Scientist: The target is a YCII-related domain-containing protein from Cystobacterineae, possibly just one domain of it.

Its sequence is: MPSSLFFARLVPNRPDFPLSMTADEQATMRAHGEFLQGQFAAGTLVVAGPVLDPAGVFGMAVFEAESLDEVHRLLERDPARAVGRYEVASMGPSIVRPARPAGS

The starting binder is an antibody Fv: VH: EVQLVQSGAEVKKPGESLKISCKGSGYTNTISGDGWVRQMPGKGLEWMGIIESLSSEIRYSPSFQGQVTISADKSITTAYLQWSSLKASDTAMYYCARLELKDKYTILHWGQGTLVTVSS VL: DIVMTQTPLSSPVTLGQPASISCRSSQSLEKFWLGTRLYWLQQRPGQPPRLLIYEVSNRASGVPDRFSGSGAGTDFTLKISRVEAEDVGVYYCMQAYATPYTFGGGTKVEIK

The two are predicted to dock like this:
Amino acid sequence: MPSSLFFARLVPNRPDFPLSMTADEQATMRAHGEFLQGQFAAGTLVVAGPVLDPAGVFGMAVFEAESLDEVHRLLERDPARAVGRYEVASMGPSIVRPARPAGS
Amino acid sequence: EVQLVQSGAEVKKPGESLKISCKGSGYTNTISGDGWVRQMPGKGLEWMGIIESLSSEIRYSPSFQGQVTISADKSITTAYLQWSSLKASDTAMYYCARLELKDKYTILHWGQGTLVTVSS
Amino acid sequence: DIVMTQTPLSSPVTLGQPASISCRSSQSLEKFWLGTRLYWLQQRPGQPPRLLIYEVSNRASGVPDRFSGSGAGTDFTLKISRVEAEDVGVYYCMQAYATPYTFGGGTKVEIK
């Protein structure tokens, strides 16, 4: 029953992708944002955002799930797969600030 | 600090080729792209396209796709705009414009412009 | 393509009085990744464009604080709180949200 944390890295198909997105790519990224917002509301996404690495921007997310396979299945629904690829790994013991109680 | 210096004014005849340049300085190892903007006499600004620094991917405005060639030589930090056959309607001011992702902001830098005059 | 509509086309202003320029995009510039790439440019007579405001509301280096930007979504505004003689020129908004990047039609600010 205990869930674990998983790190996900979204690597764009090209390293300077965010700079010169087309309208179609922007629409994909908006749908990606909606996907992530849904996961945040459902409690499966802990944190997500772009990492502003000078060698190439990439997305990061931390998911709470029961297994790595569950995260892989979840990410198959992410529209961002059209513009990048995910690299996912289990996290070891983590320090996380307390979760907010339900209904707060 | 990024500075962009463009090649000098050109007077050409229809049918001639031309390649103008934009040499940058103050570059950092950051995500950036070198763009070109046309301003026809007495008119506004028109984005022509951009070449990305890391991938060398080029994005053209549909109005300019197939009309010009954008390129870069990273070894001398220089971007180029090129015509194979100029028309009188190409008479305009051409600016290079560099987008640079600096920290969490995208900053826009401008060159001084290159006037191209095409007349018989 | 995202169409950027600027109003007014011309803004004659008495010295020391405010000016306000509107820019409306044909689609929302709100997104998940990175900031809103909406820019304001100044082009003084005979000069290249100069960056005034980047990403909606951030003043570029050396730009006086009488210039301010605001807005979200599809509606953006550049304000000059007290117009000075050196502010004469054409002002453009520009989106770098999605290629092809596009400019507004420009607003000529002049002293009346």

Where is the site?

Colleague: It takes in the loop and helical stretch from Arg14 to Gln37, plus a strand and loop around Pro50 to Val57. Target residues go unprefixed, while H: and L: mark the binder's heavy and light chains, each numbered sequentially. Every structure and outcome here is computed, not measured. Each variant is compared with the template, the best design so far.

Scientist: Can H:N29P be regarded as beneficial for engaging the target?

Colleague: No, it is predicted to be inconsequential. H:Asn29 in CDR-H1 only grazes Pro54, and proline makes no lasting contact, so there seems little to lose or gain.

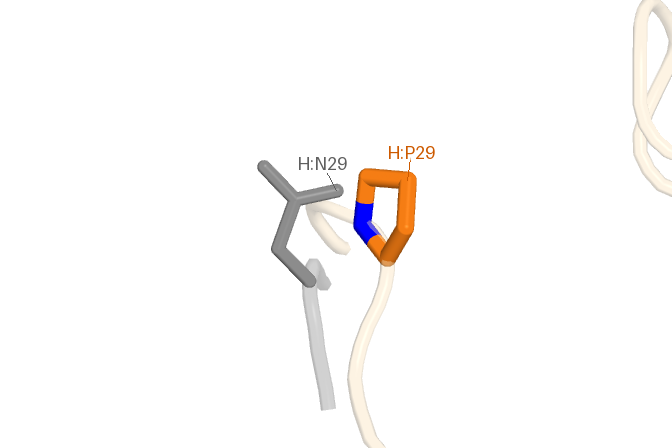
H:N29P is shown with the old side chain gray and the new one orange, with no target residue, otherwise blue, near enough to draw. Only one of the repeated predictions is pictured each time, with dashes for its possible hydrogen bonds; the text goes by what most predictions agree on, which may be fewer bonds.

Scientist: Should H:L54V be avoided?

Colleague: Not necessarily; it is modelled as neutral. H:Leu54 in CDR-H2 rests against Pro15 and Asp16, and its backbone hydrogen-bonds to Asp16. The shorter valine does the same, so leucine's extra reach appears unnecessary.

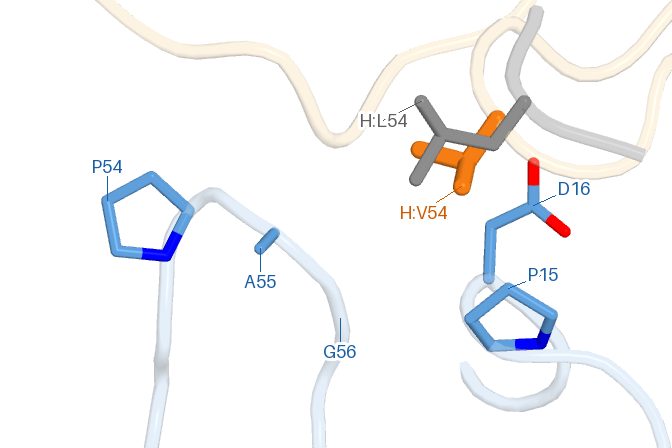
H:L54V is shown with target Pro15, Asp16, Pro54, Ala55 and Gly56.

Scientist: Tell me what H:K104T does to affinity.

Colleague: It leaves predicted affinity about the same. Lysine and threonine alike just brush Leu52 from this CDR-H3 position, suggesting the charge contributes little. H:Ser55 picks up contact with Pro15, without evident benefit.

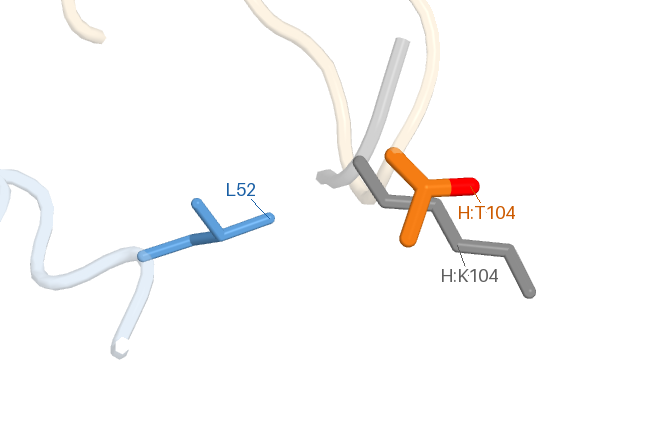
H:K104T is shown beside target Leu52.

Scientist: Would H:L54F disrupt binding?

Colleague: No, modelled binding looks undisturbed. Phenylalanine keeps leucine's contacts and also reaches Ala55. Elsewhere, H:Ile31 gains a backbone hydrogen bond with Pro54 and L:Trp33 meets Pro12, while H:Ser55 loses a hydrogen bond to Asp16. These changes may offset each other, and the position seems to accept hydrophobic side chains of several sizes.

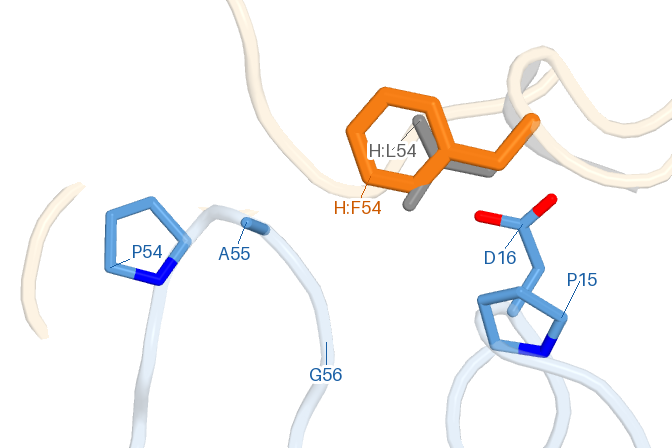
H:L54F is shown with target Pro15, Asp16, Pro54, Ala55 and Gly56.

Scientist: Is it correct to say that the H:L99Y variant outperforms the template?

Colleague: No, predicted performance is on par. H:Leu99 in CDR-H3 sits against Leu19, whereas tyrosine hardly meets it. That particular hydrophobic contact therefore seems dispensable.

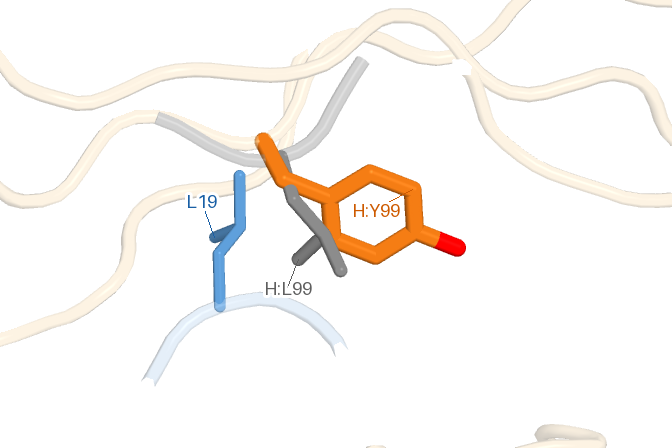
H:L99Y is shown beside target Leu19.

Scientist: Can you tell me whether L:L34I damages the interface?

Colleague: Binding is expected to hold. Leucine and isoleucine both lie against Pro18 from CDR-L1, and their matching size and nonpolar character probably make them interchangeable. H:Ser55 also comes into contact with Arg14.

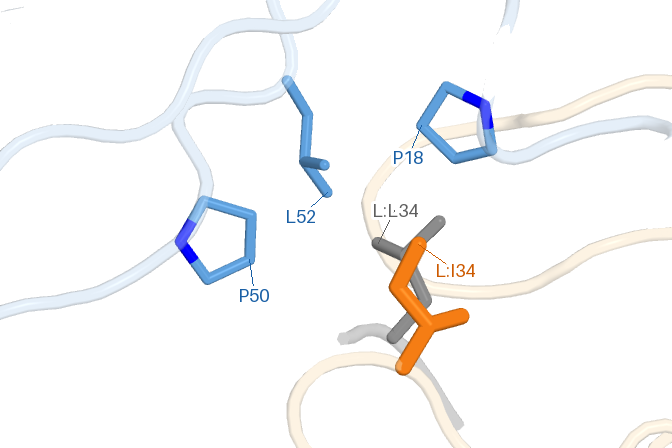
L:L34I is shown with target Pro18, Pro50 and Leu52.

Scientist: Does L:Y97F count as beneficial?

Colleague: No, it makes no real difference to the prediction. L:Tyr97 in CDR-L3 leans on Gln26, hydrogen-bonds to it through the backbone, and also bonds to Arg30. Phenylalanine lacks the hydroxyl and loses only the Arg30 bond, which apparently adds little.

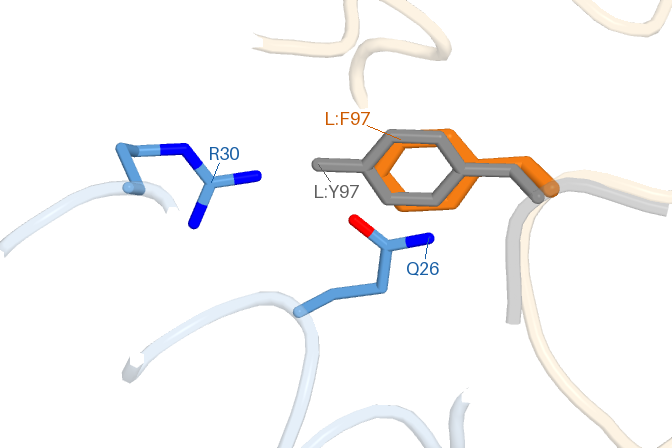
L:Y97F is shown with target Gln26 and Arg30.

Scientist: Is L:E30Y a swap to avoid?

Colleague: Yes, predicted binding drops. L:Glu30 in CDR-L1 just skims Arg30, and tyrosine has no stable contact. The neighboring L:Lys31 now engages Met21, Gln26 and the Pro18 backbone, while L:Arg37 loses its hydrogen bonds to the Pro18 and Leu19 backbones. The cost may come from that rearrangement, or from removing a negative charge near Arg30. The starting design is still the template.

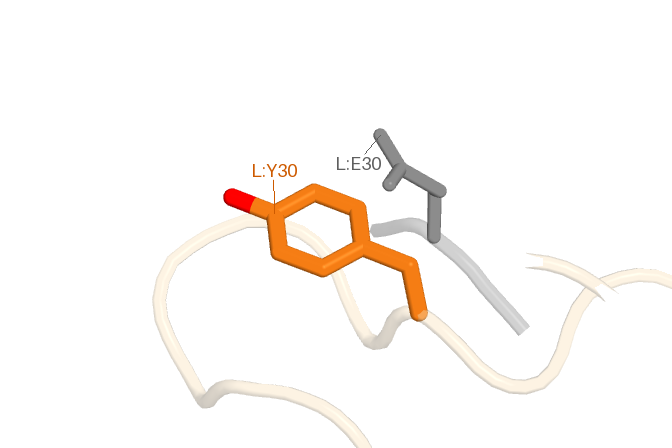
L:E30Y is shown with no target residue close enough to draw.

Scientist: What does H:E52V do to affinity?

Colleague: It raises predicted affinity, and this variant becomes the template. H:Glu52 in CDR-H2 forms a salt bridge with Arg14 and a hydrogen bond to Ser20, but it also presses its negative charge close to Asp16. Valine nestles against Asp16 and Leu19 without that repulsion. H:Glu57 takes over bonding to Ser20 and L:Leu34 reaches Leu52, though L:Arg37 lets go of the Leu19 backbone. Charge relief and nonpolar packing plausibly outweigh the lost salt bridge.

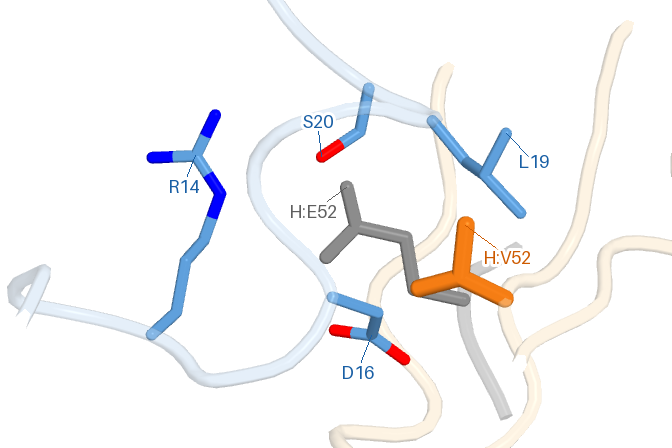
H:E52V is shown with target Arg14, Asp16, Leu19 and Ser20.

Scientist: Would H:I50Y disrupt binding to the target?

Colleague: Yes, it is predicted to weaken binding. H:Ile50 in CDR-H2 scarcely reaches Leu19, while tyrosine lies against Leu19 and Ser20 and hydrogen-bonds to their backbones. However, H:Val52 loses Leu19, H:Ser53 loses its backbone bond to Asp16, and H:Leu54 no longer rests on Asp16. The larger ring seems to make its contacts at its neighbors' expense.

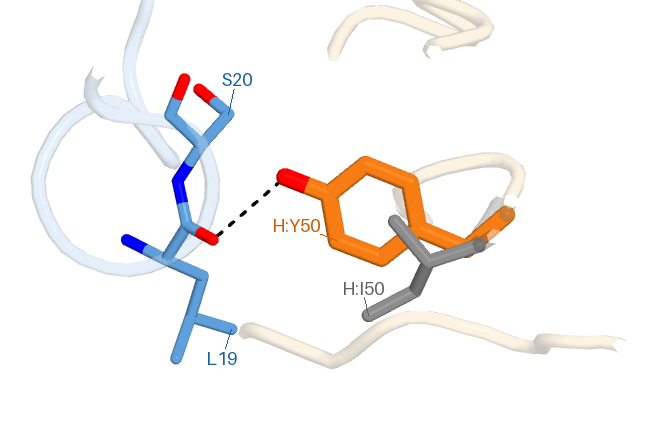
H:I50Y is shown with target Leu19 and Ser20.

Scientist: Is it fair to say that L:T99K outperforms the template?

Colleague: No, it is predicted to underperform by a wide margin. L:Thr99 in CDR-L3 contacts Ser20 and pairs backbone to backbone with Met21, while its hydroxyl also bonds to the Met21 backbone. Lysine loses that side-chain bond, keeps the rest and reaches Thr22. Farther away, H:Ile31 loses Pro54, H:Val52 loses Leu19, and H:Ser53 loses its bond to Asp16. A long, charged side chain here may shift how the whole Fv sits.

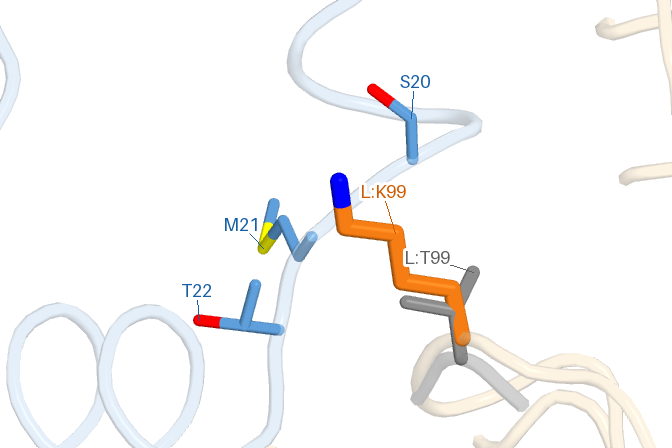
L:T99K is shown with target Ser20, Met21 and Thr22.

Scientist: Could you say whether H:I107P damages the interface?

Colleague: Computed binding holds. Neither isoleucine nor proline keeps contact with the target from this CDR-H3 position, which probably explains the tolerance.

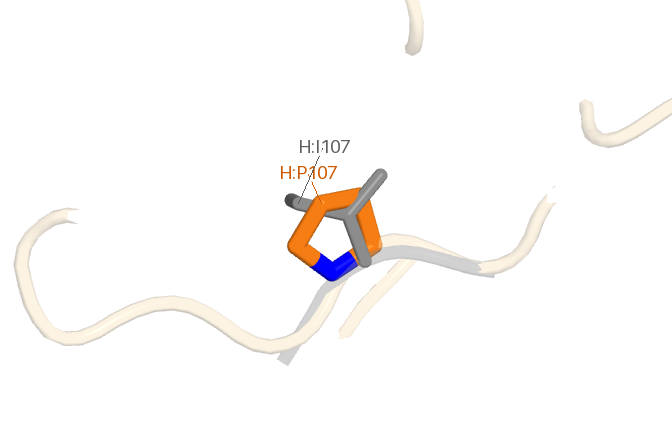
H:I107P is shown with no target residue close enough to draw.

Scientist: Can H:S55R be regarded as beneficial?

Colleague: No, it is predicted to be detrimental. H:Ser55 in CDR-H2 hydrogen-bonds to Asp16 through its backbone and hydroxyl. Arginine might look like a partner for aspartate, but it lies against Pro15 instead. H:Ile31 and H:Leu54 stop packing against Asp16, H:Ser53 loses its bond there, and the negative H:Glu57 moves close to it. L:Ala98 gains Thr22, but the small serine seems to matter more by holding the loop around Asp16.

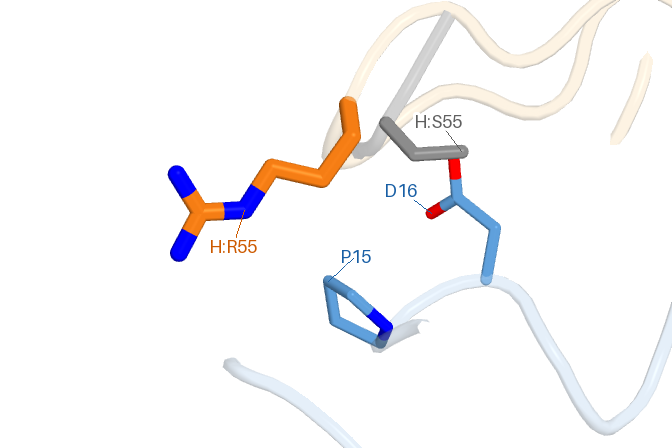
H:S55R is shown with target Pro15 and Asp16.

Scientist: Should H:I31Y be avoided?

Colleague: Yes, predicted binding drops sharply. H:Ile31 in CDR-H1 bridges separate stretches of the target, touching Asp16 and Leu19 as well as Pro54, Gly56 and Val57. Tyrosine adds a hydrogen bond to the Pro15 backbone but gives up Asp16 and Pro54. L:Leu34 also loses Leu52, while H:Ser55 gains Pro15 and L:Trp33 gains Gly59. A compact, branched side chain probably fits this junction better than a long, flat ring.

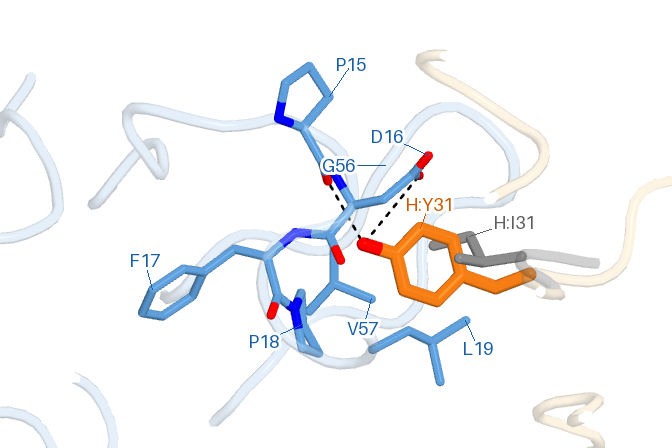
H:I31Y is shown with target Pro15 through Leu19, Gly56 and Val57.

Scientist: Tell me what L:K31S does to affinity.

Colleague: It raises computed affinity, so the swap joins H:E52V in the template. Lysine and serine both merely graze Gln26 from CDR-L1, so direct contact doesn't explain it. Nearby, L:Trp33 gains a hydrogen bond to the Met29 backbone and settles against Gly33, while L:Leu34 loses Leu52. The smaller, uncharged residue may let the loop seat its tryptophan better on the helix.

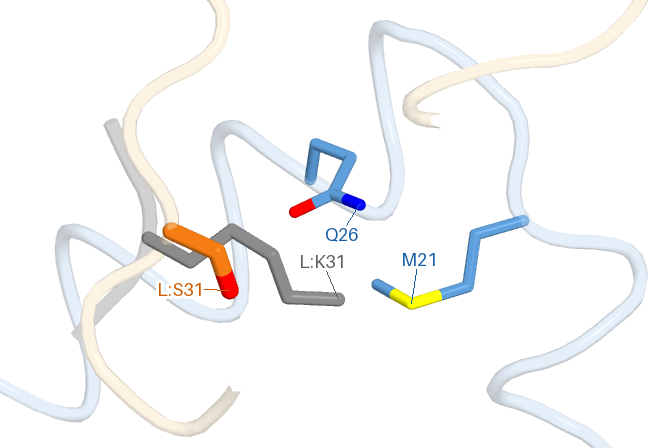
L:K31S is shown with target Met21 and Gln26.

Scientist: Would L:T99I disrupt binding?

Colleague: No, predicted binding looks undisturbed, and the template keeps threonine. Like lysine, isoleucine retains Ser20 and the backbone pairing with Met21, adds Thr22 and gives up the hydroxyl's bond. Losing that bond is thus unlikely to explain the lysine result. Charge or length is the likelier cause, although the two swaps are made on different templates.

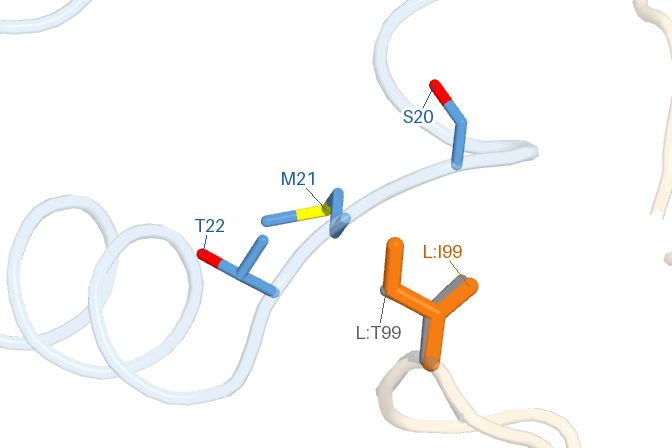
L:T99I is shown with target Ser20, Met21 and Thr22.

Scientist: Which design is best overall?

Colleague: The one carrying H:E52V + L:K31S. It is predicted to bind far better than the start, and its interface is modelled with confidence.

Its sequence is: VH: EVQLVQSGAEVKKPGESLKISCKGSGYTNTISGDGWVRQMPGKGLEWMGIIVSLSSEIRYSPSFQGQVTISADKSITTAYLQWSSLKASDTAMYYCARLELKDKYTILHWGQGTLVTVSS VL: DIVMTQTPLSSPVTLGQPASISCRSSQSLESFWLGTRLYWLQQRPGQPPRLLIYEVSNRASGVPDRFSGSGAGTDFTLKISRVEAEDVGVYYCMQAYATPYTFGGGTKVEIK

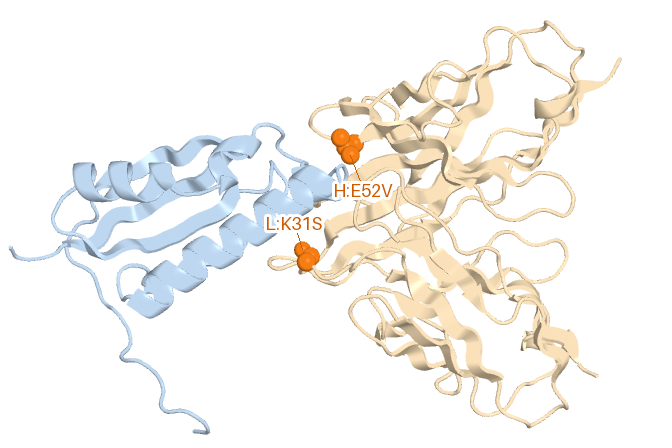
The final complex is shown with the target pale blue, the binder pale orange and the side chains from H:E52V + L:K31S as orange spheres.

Scientist: So what does this target want from a binder?

Colleague: The predictions favor a close fit around Asp16 and Leu19. That means a branched hydrophobic residue at H:31, a small nonpolar one at H:52 and serine at H:55, with the backbone of H:53 to H:55 hydrogen-bonding to Asp16. H:54 accepts valine, leucine or phenylalanine. In the final model, H:Glu57 supplies the salt bridge to Arg14.

On the light chain, they favor a small, uncharged residue at L:31 and keeping glutamate at L:30. The aromatic L:Phe32 and L:Trp33 cover the helix around Gly33, and L:Arg37 and L:Tyr101 bond to the Pro18 and Leu19 backbones respectively, though no variant tests these positions. Leucine or isoleucine suits L:34, tyrosine or phenylalanine suits L:97, and threonine or isoleucine suits L:99, whose backbone pairs with Met21.

They weigh most heavily against tyrosine at H:31 and lysine at L:99, and also disfavor tyrosine at H:50 or L:30, arginine at H:55 and a negative charge beside Asp16. Overall, they favor compact side chains that preserve their neighbors' contacts over larger ones that add contacts of their own but loosen the hold on Asp16.